# Interface substitutions in a nanobody against a bacterial DUF2185 protein

The starting design is a 116-residue nanobody (VHH) modelled with all three CDRs against a bacterial DUF2185 domain-containing protein.

Target sequence: MKFPFEDAPNMATITCCHVIDREKPILYVSHDADDGMWQFLCGEVHELEDGKIVSLYKIFDMDNTVGALYKMPCGYCAERAAVTEGWTIRKK

Starting design: QLQLVESGGGLVQAGGSMRLSCAASGTVIIIRVGWHRQAPGKQRELVAKINILSSSYDDSVKGRFTISRDNTKNTVYLQMNSLKVEDTAVYYCAATWLGRGEYSVWGQGTQVTVSS

The predicted pose of the binder on its target:
């Protein structure tokens, strides 16, 4: 699938070191209402030191299954139990 | 652990200017940062915030205060112009926790006193 997000591929997004280091999969996605940022996290409880900034394209390249959330509006988040499971979307 | 250190506060005459700094320890990138203030006997209030994409301000400081960041120094600034006596407060910077559950890391604060 081609890059489905309306956001620019070079848009800065938030992830955690666990995802970037490929230690854990992306299990939590947030599209934040306050500032419009996307977050792509492993789902663990994090410290601020865990935070990393990467492009939206880098995230999609690492795990294109996040592309299913391209229409998720600001103020919503999505969770899944495993990479092979579907997303459960809820309003924050 | 992440530590935030505010500096730049002091005494200034009304109408004057002052620049506050919020430096993060180590190599941690501070993604979302807010400046808050607490006047004597009042609740702590958000004054300005910045992330990678944008910044926003409380109405009481719009046009007078500017938040900015220098990622090479891992530092966030608050430029305060046209200061008023009512801007007198302890100013704190806070970095907001990522993702699930909300939690902030706070600095120790820096006093700003605006004299008439």
């Amino acid at each position: 699938m081609k890059f489905p997000f309306e956001d620019a591929p070079n848009m800065a997004t938030i992830t955690c070191c666990h995802v970037i280091d490929r230690e854990k999969p992306i299990l939590y996605v947030s599209h934040d209402a306050d500032d419009g940022m996307w977050q792509f996290l492993c789902g663990e409880v994090h410290e601020l030191e865990d935070g990393k900034i990467v492009s939206l394209y880098k995230i999609f390249d690492m795990d294109n299954t996040v592309g299913a959330l391209y229409k998720m509006p600001c103020g919503y988040c999505a969770e899944r139990a495993a990479v092979t499971e579907g997303w459960t979307i809820r309003k924050k | 652990q992440l530590q935030l250190v505010e500096s730049g506060g002091g005494l200034v005459q009304a109408g004057g200017s002052m620049r506050l700094s919020c430096a993060a320890s180590g190599t941690v990138i501070i993604i979302r940062v807010g400046w808050h203030r607490q006047a004597p006997g009042k609740q702590r209030e958000l004054v300005a915030k910045i992330n990678i994409l944008s910044s926003s301000y409380d109405d009481s400081v719009k046009g007078r205060f500017t938040i900015s960041r220098d990622n090479t120094k891992n530092t966030v600034y608050l430029q305060m112009n046209s200061l008023k006596v009512e801007d007198t407060a302890v100013y704190y910077c806070a970095a907001t926790w990522l993702g699930r559950g909300e939690y902030s890391v706070w600095g120790q604060g820096t006093q700003v006193t605006v004299s008439s």

All structures are computer models, and effects on binding are predicted from them rather than measured. Numbering is sequential along each chain, with no antibody scheme.

In CDR1, I31 rests against target I14, G51 and I53, while R32 forms salt bridges with target D32 and D35. In CDR2, K49 pairs with target D34, and N51, I52 and L53 gather around target M37. CDR3 places W97 against target H46 and E47, and R100 beside target Y28 and E79. This design is the first baseline, and each variant is built on, and compared with, the best design so far.

## G101E

The calculation disfavors G101E. This CDR3 glycine makes no persistent target contact, yet with glutamate the binder cannot be placed reliably. The contacts do not explain why.

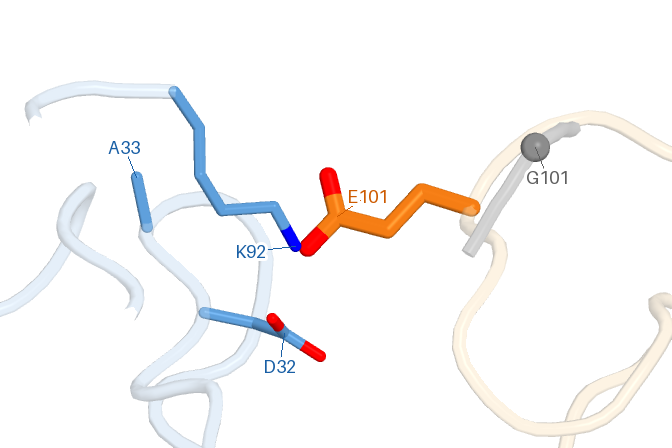
G101E overlaid on the baseline pose, with the old residue in gray, the new side chain in orange and target D32, A33 and K92 in blue. Dashes in these pictures mark polar contacts in a single prediction; some don't hold up in repeat predictions, and the text doesn't count them.

## R32S and N51I

Together, R32S and N51I are disfavored. Serine cannot reproduce the salt bridges of R32, and isoleucine lacks the amide through which N51 hydrogen-bonds to target D35. No dependable pose emerges, and the two effects cannot be separated.

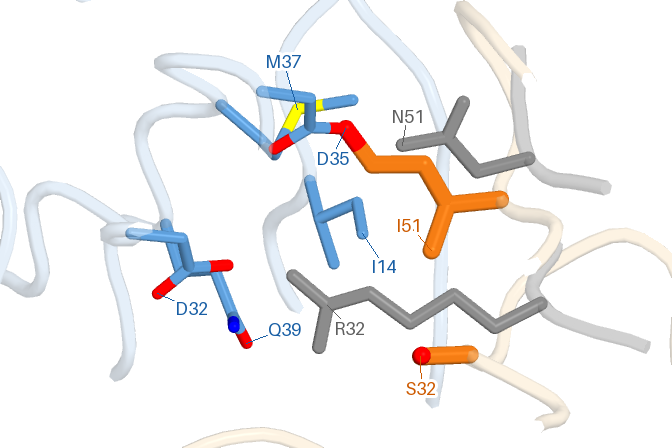
R32S and N51I beside target D32, D35 and M37.

## N51T

N51T leaves the prediction essentially unchanged and is not retained. Threonine still lies against target D35 but gives up the hydrogen bond to it and the contact with target M37, so neither appears essential here.

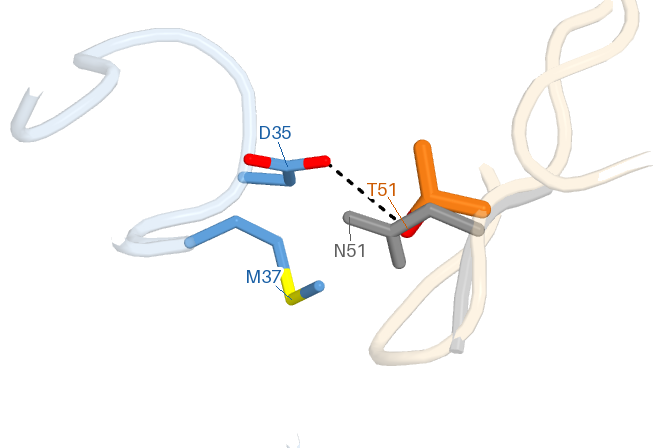
N51T with target D35 and M37.

## R32D

R32D is disfavored by the calculation. A negative charge replaces the arginine that paired with target D32 and D35, and the pose becomes uncertain. Lost attraction and added repulsion probably both contribute.

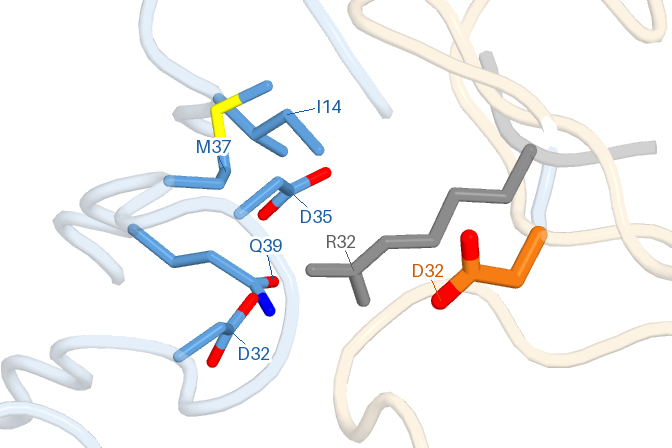
R32D near target D32, D35 and Q39.

## L53V

The calculation is indifferent to L53V, so leucine stays. The shorter valine leaves target M37 and only grazes target A12. New hydrogen bonds from K49 to the target D34 backbone and from the G99 backbone to target Y28 may offset this, although framework L2 loses its backbone bond to target E49.

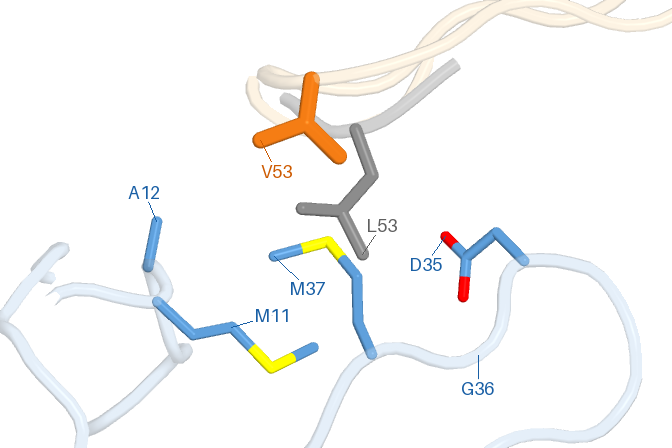
L53V with target M11, A12 and M37.

## L98I

L98I is favored and enters the baseline. In CDR3, leucine only brushes target Q39, whereas isoleucine also lightly touches target D32 and K92. W97 meanwhile loses contact with target E47. These marginal changes explain little, though branching nearer the backbone may suit the loop's shape.

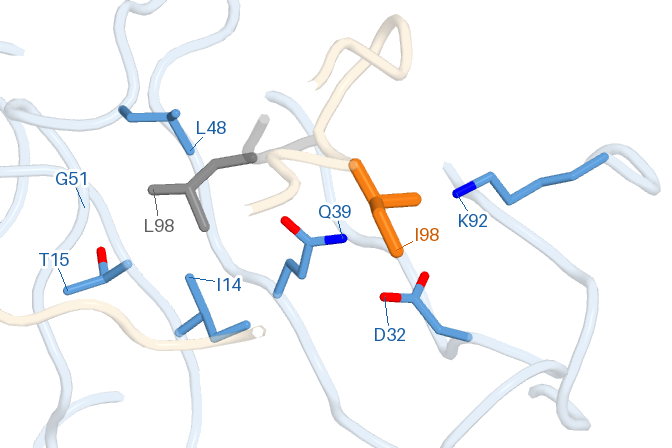
L98I among target D32, Q39 and K92.

## L53P

L53P is disfavored relative to the new baseline. Leucine here lies against target M11 and M37, while the proline variant has no reliable placement. Since valine was tolerated earlier, proline's constraint on the CDR2 backbone is a likelier cause than its smaller size.

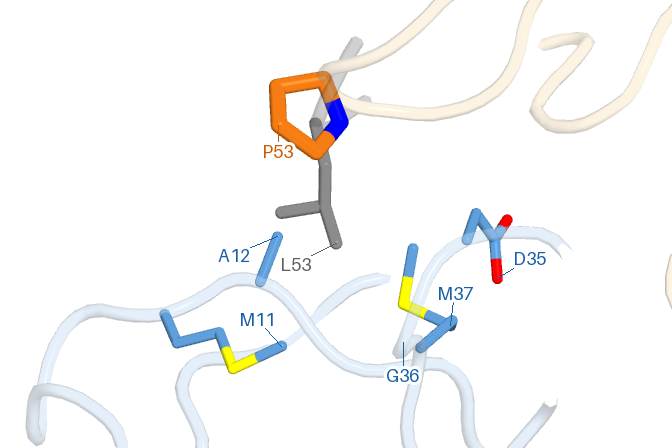
L53P near target M11, G36 and M37.

## T96F

The calculation disfavors T96F in CDR3. Despite its bulk, phenylalanine merely skims target L48, as threonine does. Elsewhere, K49 loses its salt bridge to target D34, suggesting that the ring disturbs the fit without adding useful packing.

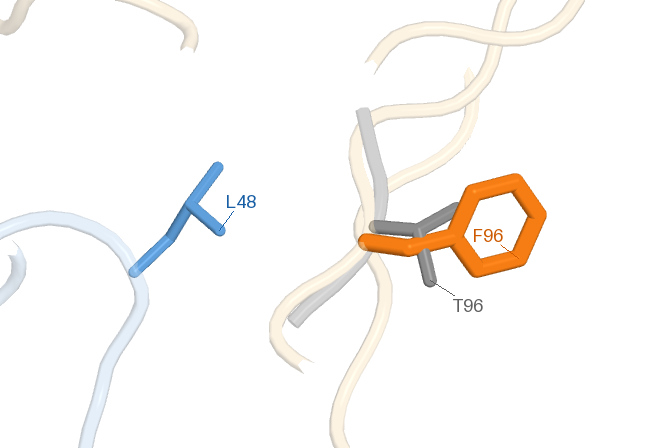
T96F beside target L48.

## T96V

T96V is also disfavored. The faint contact with target L48 persists, but binder Y103 no longer rests on that leucine. Valine is about the size of threonine and, like phenylalanine, lacks its hydroxyl, which may help organize CDR3.

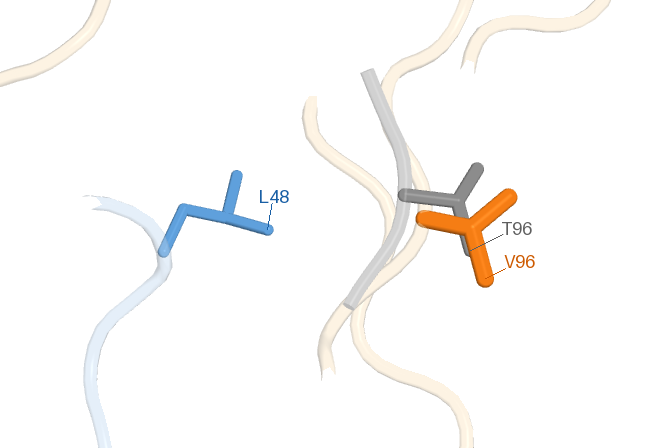
T96V beside target L48.

## R32Y

With R32Y, the calculation favors the baseline over the variant. Tyrosine preserves the contact that arginine now makes with target I14 and hydrogen-bonds to target D32, but the salt bridges disappear. N51 also separates from target M37, and I52 from target A12. A neutral hydroxyl seems a poor replacement for positive charge beside these aspartates.

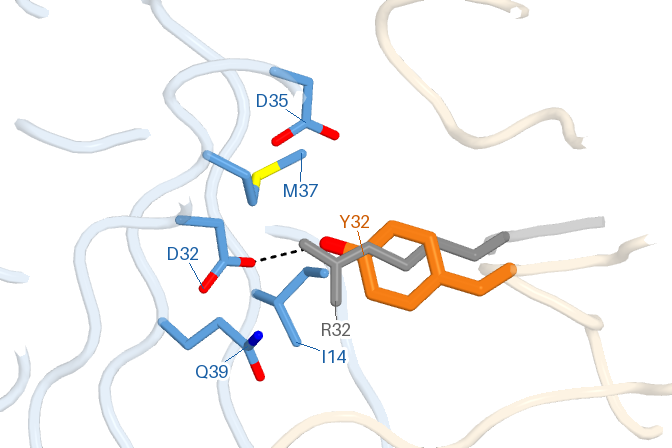
R32Y with target I14, D32 and D35.

## I98Y and Y103K

Combining I98Y with Y103K makes no appreciable difference, and neither is kept. Y98 makes a backbone hydrogen bond to target Q39. K103 exchanges the tyrosine's hydrogen bond with target E47 for a salt bridge, and W97 regains contact with that glutamate. However, position 103 loses its packing and hydrogen bond with target L48, so gains and losses may cancel.

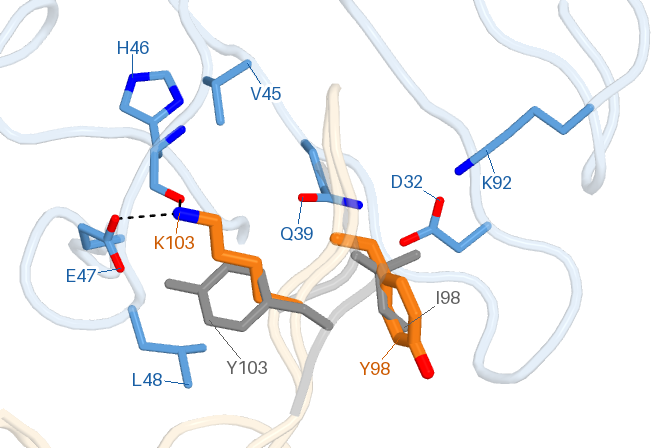
I98Y and Y103K near target Q39, E47 and L48.

## I31P and R32Y

The pairing of I31P and R32Y is disfavored. It replaces both the isoleucine covering target I14, G51 and I53 and the charged residue next to it, leaving no trustworthy pose. R32Y alone retained a pose, so proline may further disrupt CDR1.

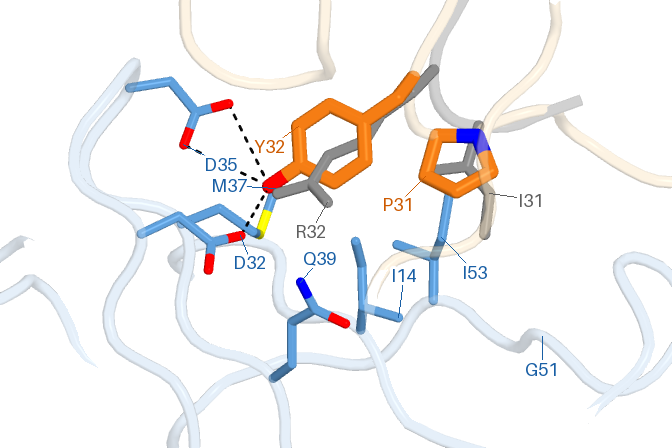
I31P and R32Y with target I14, D32, D35 and I53.

## I52W

I52W is favored by the calculation and joins L98I in the baseline. Isoleucine contacts target A12, M37 and I53, all nonpolar strand residues, and tryptophan keeps A12 and I53 in this model. Its broad ring may cover the patch more fully, although it gains no new partner.

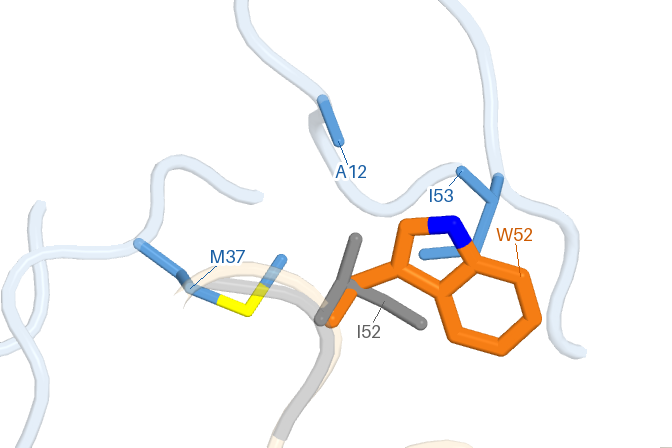
I52W against target A12, M37 and I53.

## I31Q and L53F

The calculation strongly disfavors I31Q with L53F, and the binder's position becomes uncertain. Glutamine brings a polar amide to the site facing target I14, G51 and I53, while phenylalanine adds bulk where leucine met target M37. Either or both could be responsible.

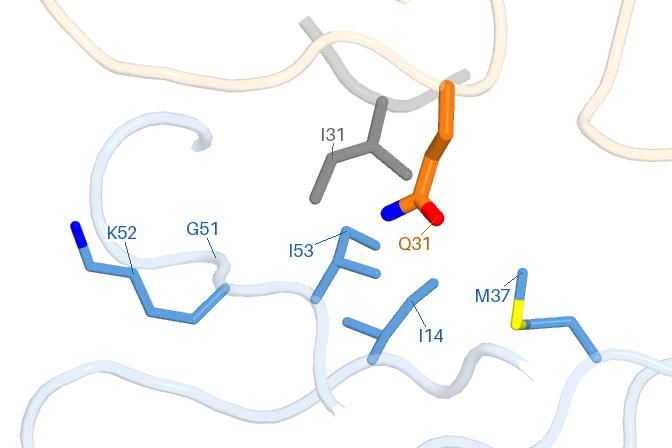
I31Q near target I14, G51 and I53.

## G101E in the L98I/I52W background

G101E is again disfavored. This time a pose is obtained, but neither glycine nor glutamate engages the target consistently. The cost may lie within CDR3, where glycine could permit a backbone shape that glutamate resists.

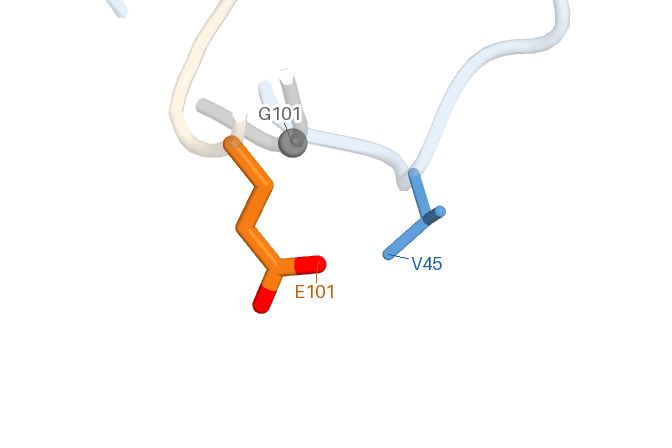
G101E with target V45.

## I31M and N51T

I31M with N51T is strongly favored, and both are carried forward. M31 contacts target L48, while neighboring I30 takes over target I14, G51 and I53 from position 31. T51 holds both packing and a hydrogen bond with target D35 but leaves target M37. The R32 salt bridge to target D35 is lost, as are contacts of V28 with target E49 and W97 with target G51.

Broader nonpolar coverage by CDR1 plausibly outweighs these losses. The earlier neutral result for N51T points toward methionine, but I31M is never tested alone, and the two may cooperate.

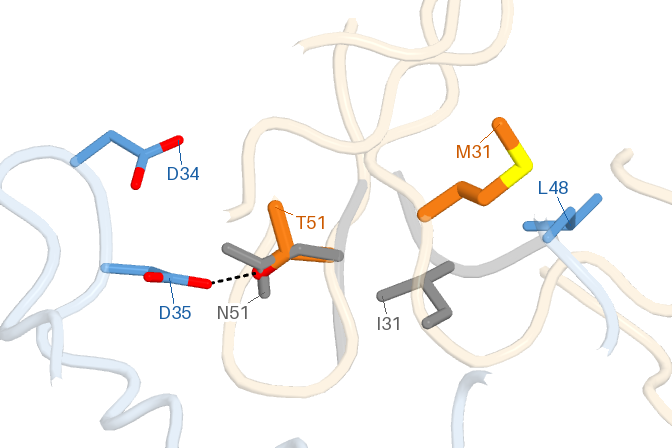
I31M and N51T near target D34, D35 and L48, with the previous binder overlaid on the new pose.

## G99E

G99E is strongly disfavored. The glycine backbone hydrogen-bonds to target Y28, whereas glutamate only grazes target Q39 and the binder shifts. I30 leaves target I14, G51 and I53. M31 moves onto target I14, and L2 and V28 return to target E49, apparently without compensating. This part of CDR3 may have little room for a side chain.

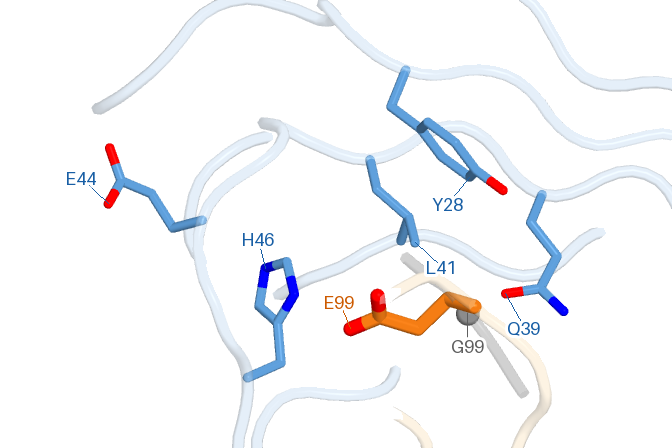
G99E among target Y28, Q39 and L41.

## The design with I31M, N51T, I52W and L98I

The best design in the series carries these four substitutions. It is strongly favored over the start, and its interface is predicted with confidence.

Final design: QLQLVESGGGLVQAGGSMRLSCAASGTVIIMRVGWHRQAPGKQRELVAKITWLSSSYDDSVKGRFTISRDNTKNTVYLQMNSLKVEDTAVYYCAATWIGRGEYSVWGQGTQVTVSS

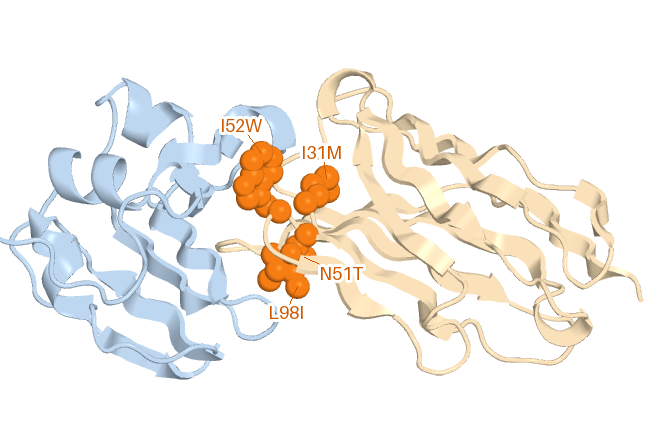
The final complex, with the target in pale blue, the binder in pale orange and the side chains of M31, T51, W52 and I98 as orange spheres.

The predictions favor nonpolar coverage of the target's strands and its helical L48. Binder I30 lies on target I14 and I53, and the large aromatic W52 covers target A12, I53 and, in the final model, M37. M31, W97 and Y103 converge on target L48.

Near the target's aspartates, positive charge is preferred. R32 and K49 both pair with target D34 in the final model, while the small, polar T51 hydrogen-bonds to target D35. In CDR3, R100 pairs with target E79, and backbone hydrogen bonds link I98 to target Q39 and K92, and G99 to target Y28.

On the binder, the calculations argue against removing the charge at 32, placing proline at 53, making T96 nonpolar, or replacing G99 or G101 with glutamate. Proline and glutamine at 31 also look unfavorable, although both appear only in paired substitutions.